# Side-chain swaps in a minibinder against a Roadblock/LAMTOR2 domain

The target is a Roadblock/LAMTOR2 domain-containing protein from a Gammaproteobacteria bacterium.

Target sequence: MASRTEQINEVLQTLKSDMSDVVASVLVSVDGLVLASQLPPDISQENIGGVVATLLQLTQRAASELRQGAMEQVMIQSEEGFSFIVGASESTFLVVLSKKGSTLGLLMANAKNAARGIAEIM

Starting binder: SVAGEFRAILERYGGDPEKLYRALQELADRTPPSNDAEFIRNAKRFLERNPEKIPSVVRFLKLFLPDQ

Structure prediction before any mutation:
Amino acid sequence: MASRTEQINEVLQTLKSDMSDVVASVLVSVDGLVLASQLPPDISQENIGGVVATLLQLTQRAASELRQGAMEQVMIQSEEGFSFIVGASESTFLVVLSKKGSTLGLLMANAKNAARGIAEIM
Amino acid sequence: SVAGEFRAILERYGGDPEKLYRALQELADRTPPSNDAEFIRNAKRFLERNPEKIPSVVRFLKLFLPDQ
């Protein structure tokens, strides 16, 4: 039986193979620990975990201050693509990066499907 | 299993950072190249860089790792 880390890595591999626009994906805990990743060589796993954890803390604080309740997802639209972050389990988030020209709706749908698969493993 | 050994290390040494790091390194070294071995090394490195987060991360990992 494959371990949870192996099963999660398989979900990330399937996400990348199902959507060619996906450049990278990372499963991160609320503390910034990376549980699994599919990253190109020029992206540091350690930097991503910490940055994402800080962003999510600030984003949740903003949602609370604005009386919007619990944060569910974050989308960053940048010059070179989208970064989509969605809850995978109670204490983890799935981060998916797509390249320039990708379709946001398709990225979000595929990311949420992968996050649901991760939640079932966890 | 590797996951069970990882969990046991966290239960035994979660309150002693020096012993925790040493035990994680030893487990990683005897674990064949795999996603599990890489995860153990990543977890050790993360805890070394963030020792103030040891209590919360150990608590999380005990839930993430199955009891075997």
């Amino acid at each position: 039986m494959a371990s949870r880390t192996e099963q999660i890595n398989e979900v990330l591999q399937t996400l990348k193979s199902d959507m060619s626009d996906v450049v990278a994906s990372v499963l991160v805990s609320v503390d910034g620990l990376v549980l699994a990743s599919q990253l190109p060589p020029d992206i540091s796993q350690e930097n991503i975990g910490g940055v994402v954890a800080t962003l999510l803390q600030l984003t949740q604080r903003a949602a609370s201050e604005l009386r919007q309740g619990a944060m569910e997802q974050v989308m960053i639209q940048s010059e070179e693509g989208f970064s989509f972050i969605v809850g995978a389990s109670e204490s983890t988030f799935l981060v998916v990066l797509s390249k320039k020209g990708s379709t946001l709706g398709l990225l979000m749908a595929n990311a949420k499907n992968a996050a649901r698969g991760i939640a079932e493993i966890m | 299993s590797v996951a069970g050994e990882f969990r046991a290390i966290l239960e035994r040494y979660g309150g002693d950072p020096e012993k925790l790091y040493r035990a994680l390194q030893e487990l990683a070294d005897r674990t064949p190249p795999s996603n599990d071995a890489e995860f153990i090394r990543n977890a050790k490195r993360f805890l070394e860089r963030n020792p103030e987060k040891i209590p919360s991360v150990v608590r999380f990992l005990k839930l993430f790792l199955p009891d075997q």

All structures here, and the effects of every swap, are computational predictions rather than measurements.

## D36L/F46K

Both swaps fall in the binder's helix 3, where D36 hydrogen-bonds to the target's S3 and T5, and F46 rests against its G32 and L33. Grafting D36L/F46K onto the starting design, our initial baseline, greatly loosens its predicted grip. No reliable binding arrangement emerges. Leucine cannot make the side-chain hydrogen bonds, and lysine brings charge to a nonpolar contact, so either could be responsible.

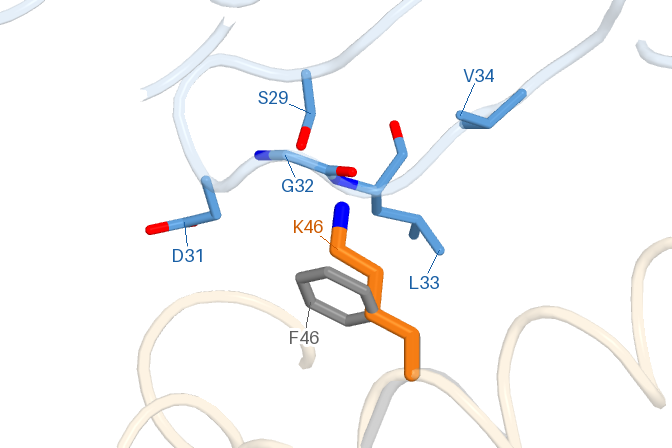
F46K overlaid on the baseline pose near target G32 and L33, with the old side chain gray, the new one orange and target residues blue. Here and below, any dashes link polar atoms that lie close in one sampled model; the description keeps to bonds found in a majority of the models.

## N42F/F46W

Binder N42, also in helix 3, only grazes the target's L33 and Q45, while F46 covers G32 and L33. If N42F/F46W is tested, it should come out far behind the baseline. The model cannot place this variant confidently. Enlarging side chains one helical turn apart may crowd the interface, though the effects cannot be separated.

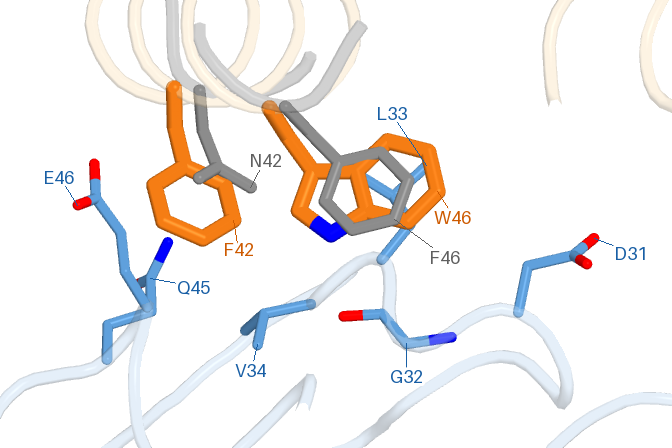
N42F/F46W overlaid on the baseline pose near target G32, L33 and Q45.

## F60Y

In the binder's helix 4, F60 nestles among the target's S29, L35, S91, T92 and M122. The F60Y variant is predicted to be a much worse binder than the baseline, and has no dependable pose. Tyrosine adds only a hydroxyl, which suggests that this site lacks either the room or a well-placed hydrogen-bond partner for it.

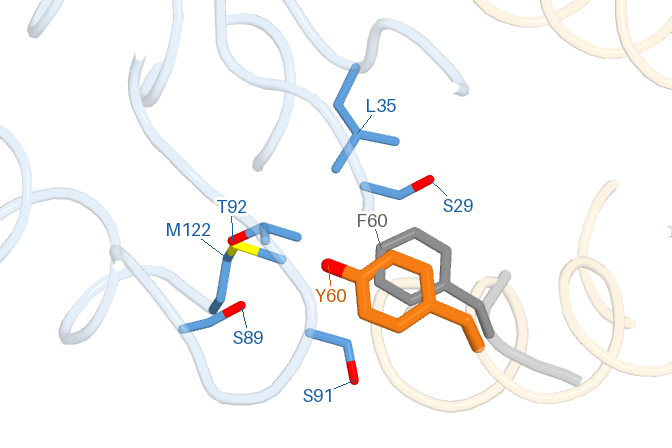
F60Y beside target S29, L35, S91, T92 and M122.

## N42R/F46Y

Here the binder is altered by N42R/F46Y, replacing the asparagine that skims target L33 and Q45 and the phenylalanine on G32 and L33. Its modelled grip is thereby loosened. Yet R42 lies against the target's V34 and Q45, hydrogen-bonding to the V34 backbone and to Q45. Y46 keeps the old packing and bonds to the backbone of target D31. These gains leave the decline unexplained, although stripping water from polar groups can cost more than new bonds repay.

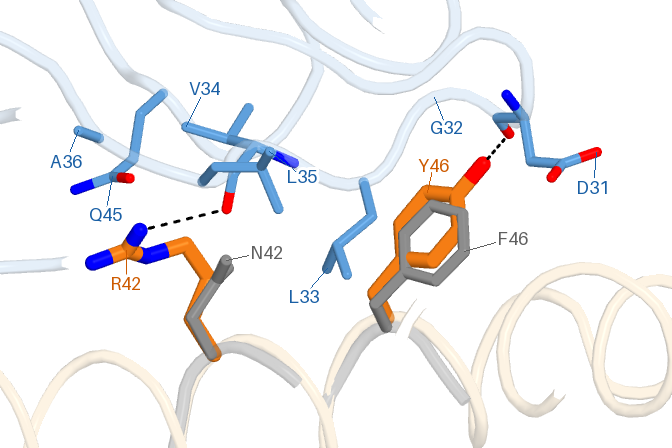
N42R/F46Y near target D31, G32, L33, V34 and Q45.

## F39L

Binder F39, in helix 3, leans on the target's T5 and L35. Grafting F39L onto the baseline improves its predicted grip, and the swap is carried forward. Leucine keeps the L35 contact but lets go of T5, as does binder F64. Lost contacts do not explain a gain; perhaps the smaller nonpolar side chain lets the helix settle more comfortably.

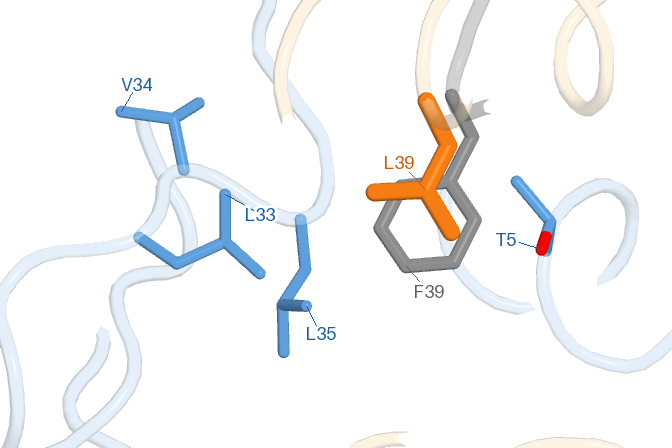
F39L beside target T5 and L35.

## N42L

In the new baseline, binder N42 brushes the target's L33, V34 and Q45. If N42L is tested, it should finish far behind. Leucine packs against Q45 but cannot hydrogen-bond to it, so a nonpolar group may be poorly suited to this polar neighbor.

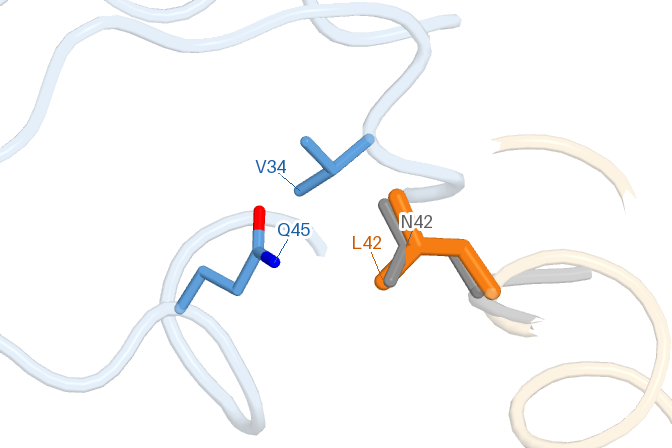
N42L beside target V34 and Q45.

## N35H/N42T

Binder N35, in helix 3, now rests on T5 and N9 in a target helix, while N42 makes only its glancing contacts. The N35H/N42T variant is predicted to bind better than the baseline, and both swaps are kept.

H35 lies against the target's E6 and N9, and T42 hydrogen-bonds to Q45. Binder D36 also comes close to the similarly charged target E6. A compact polar residue may suit position 42, where arginine also bonded to Q45 but in a weaker design. The gain could equally come from histidine.

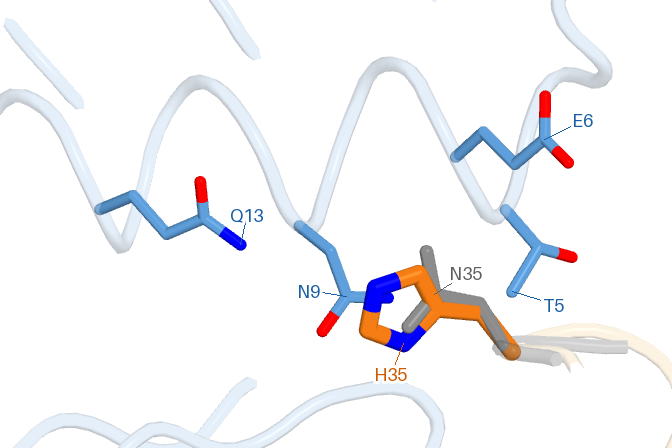
N35H beside target T5, E6, N9 and Q13.

## K53R

The binder is next altered by K53R in helix 4, where lysine hydrogen-bonds to the backbone of target D31. Its predicted grip stays about as it was, so K53 remains. Arginine packs against D31 and forms a salt bridge with it, and binder F46 also reaches D31. The salt bridge may simply compensate for the lost backbone bond.

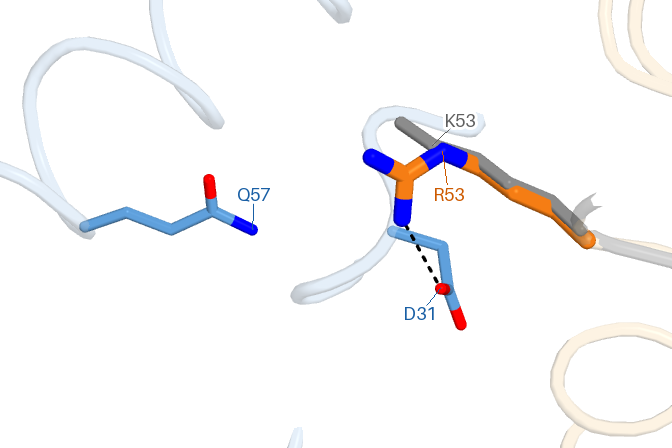
K53R near target D31 and Q57.

## D36T

Binder D36 hydrogen-bonds to the target's S3 and T5 while sitting near its acidic E6. Grafting D36T onto the baseline leaves the modelled grip essentially unchanged, and the swap is not adopted. Threonine only skims S3 and T5. Relief from charge repulsion plausibly offsets the missing hydrogen bonds.

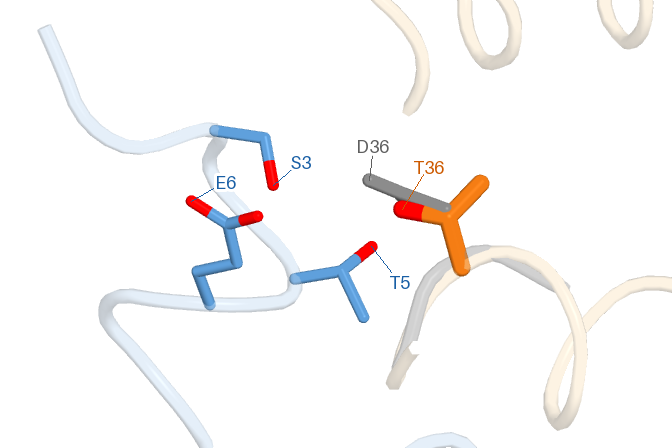
D36T beside target S3, T5 and E6.

## F46I

This swap puts a branched aliphatic group in place of the binder ring lying on target G32 and L33. If F46I is tested, it should come out far behind the baseline.

Isoleucine still touches both residues, but other parts of helix 3 shift. Binder H35 leaves the target's E6 and N9 for L35, packing there and bonding to its backbone. Binder L39 gains target L33, and D36 loses its bond to target S3. A flat ring over the glycine may help seat the helix. Tyrosine and tryptophan appeared only in weaker double swaps, so they give no evidence that another ring would serve.

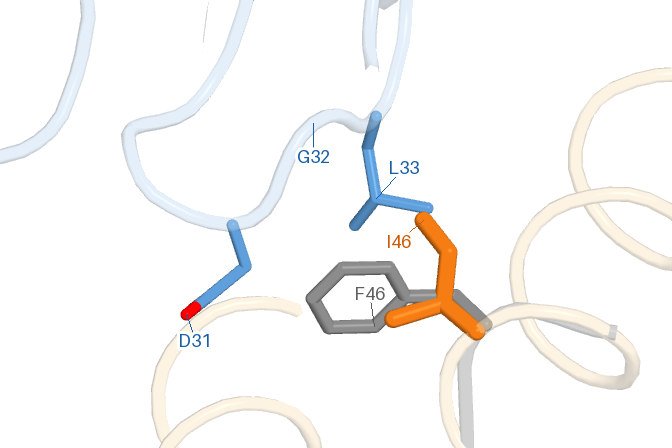
F46I near target D31, G32 and L33, with the old binder overlaid on the new pose.

## F64M

Binder F64, in helix 4, contacts the target's R4, I8 and M122 and makes a backbone hydrogen bond to R4. The F64M variant is predicted to be about as good a binder as the baseline, which keeps F64.

Methionine preserves the backbone bond and the M122 contact, trading packing on R4 and I8 for target L35. Elsewhere, binder F46 gains target D31, and binder L63 loses a backbone bond to R4. A long, flexible nonpolar chain can apparently stand in for the ring.

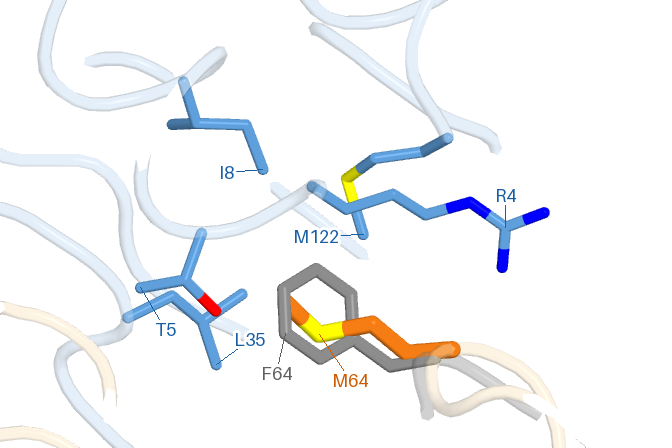
F64M among target R4, I8, L35 and M122.

## D36S/F64L

The binder is altered by D36S/F64L, replacing the aspartate bonded to target S3 and T5 and the ring against R4, I8 and M122. Its predicted grip is thereby weakened. Serine merely brushes S3, T5 and E6. Leucine retains the backbone bond and the packing on R4 and M122, but misses I8.

Threonine's loss of the same hydrogen bonds was tolerated, as was methionine's loss of I8. Leucine's shorter reach or the combined losses may matter, but neither swap is isolated.

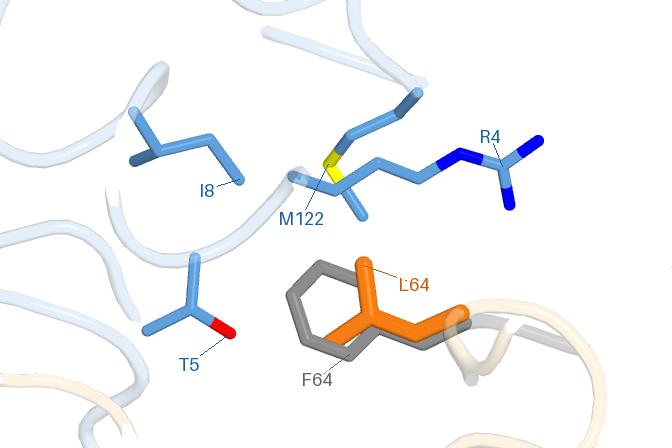
F64L near target R4, I8 and M122.

## S56D

In helix 4, binder S56 hydrogen-bonds to target D31. Grafting S56D onto the baseline sharply loosens its predicted grip, leaving no trustworthy pose. The likely cause is that a hydrogen-bond donor gives way to a negative charge facing another negative charge.

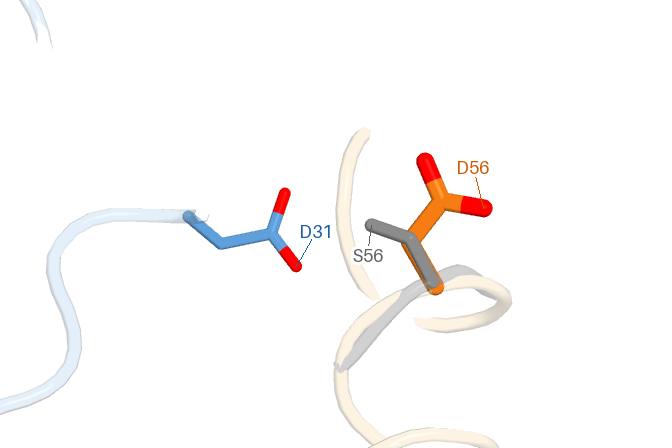
S56D overlaid on the baseline pose beside target D31.

## R49Y/F64E

Binder R49, in helix 3, packs against target E46, forms a salt bridge with it and hydrogen-bonds to N47. Binder F64 lies against target R4, I8 and M122. If R49Y/F64E is tested, it should trail the baseline.

Y49 finds no lasting contact. E64 still touches M122 but abandons R4 and I8, bonding to the target's S89 and S91. Binder F60 loses M122, and L63 loses its backbone bond to R4. The missing salt bridge, the disturbed nonpolar packing, or both could account for the decline.

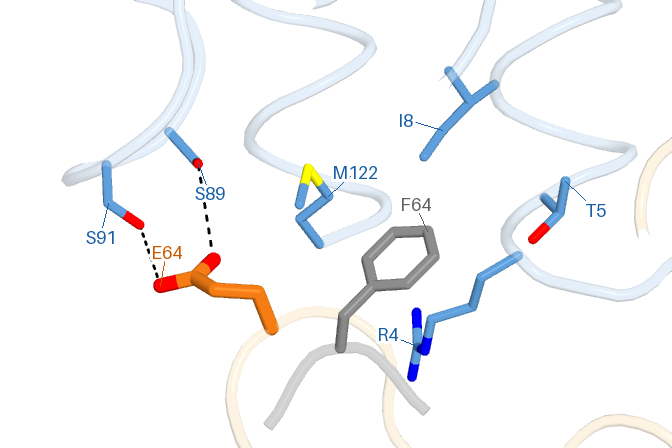
F64E near target R4, S89, S91 and M122.

## Y21V/H35E

Binder Y21, in helix 2, has no consistent contact with the target, whereas H35 rests on its E6 and N9. The Y21V/H35E variant is predicted to be a worse binder than the baseline. V21 likewise stays off the interface. E35 packs on T5, E6 and N9, placing its negative charge near that of E6. Repulsion is a plausible cause, though Y21V could also disturb the binder's own fold.

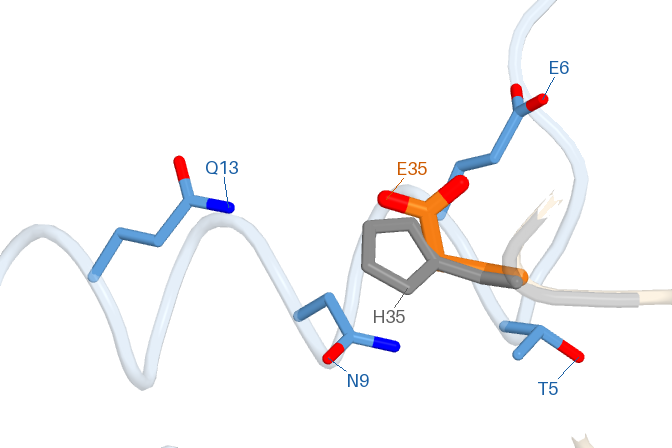
H35E beside target T5, E6 and N9.

## P66K

The binder is altered by P66K in its C-terminal loop, where proline makes no steady contact with the target. Its predicted grip is thereby tightened, and the swap is kept.

K66 makes a backbone hydrogen bond to target R4, while binder L63 loses its own. Binder Q68 now packs against R4 and bonds to its backbone. Removing proline's constraint may let the tail settle around R4, so the benefit need not come from lysine's charge.

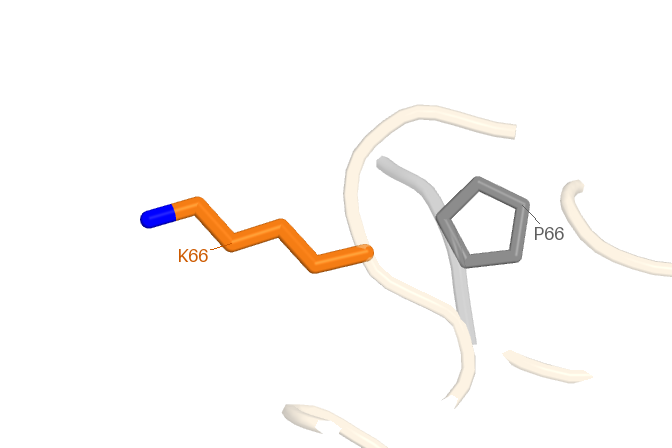
P66K, with no target residue close enough to be drawn.

## What this target wants from a binder

The best design carries N35H, F39L, N42T and P66K. It is predicted to bind far better than the start, with a confidently modelled interface.

Final binder: SVAGEFRAILERYGGDPEKLYRALQELADRTPPSHDAELIRTAKRFLERNPEKIPSVVRFLKLFLKDQ

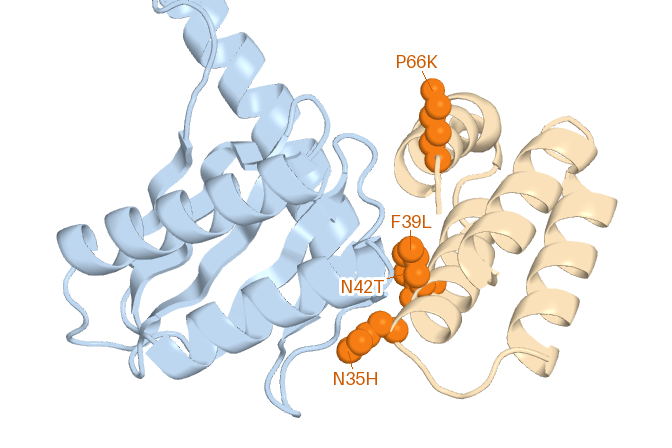
The whole final complex, with the target pale blue, the binder pale orange and side chains that differ from the start shown as orange spheres.

The predictions favor a nonpolar core on helices 3 and 4. Keep phenylalanine at binder position 46, over target G32 and L33, and at 60, among S29, L35, S91, T92 and M122. Leucine is preferred to phenylalanine at 39, and either phenylalanine or methionine suits 64. Binder V57 and L61 contact target D31 and L33 respectively, but were never varied.

Around this core, the predictions favor polar partners: serine at 56 and lysine or arginine at 53 for target D31, and probably arginine at 49 for E46. Histidine at 35 and threonine at 42 are supported as a pair, while 36 accepts aspartate or threonine. Lysine in place of proline at 66 appears to help the tail reach target R4.

The clearest things to avoid are leucine at 42, isoleucine at 46, aspartate at 56 and tyrosine at 60, each predicted to be very damaging alone. Glutamate at 35 or 64 and bulky residues at 42 are also suspect, though that evidence comes from paired swaps.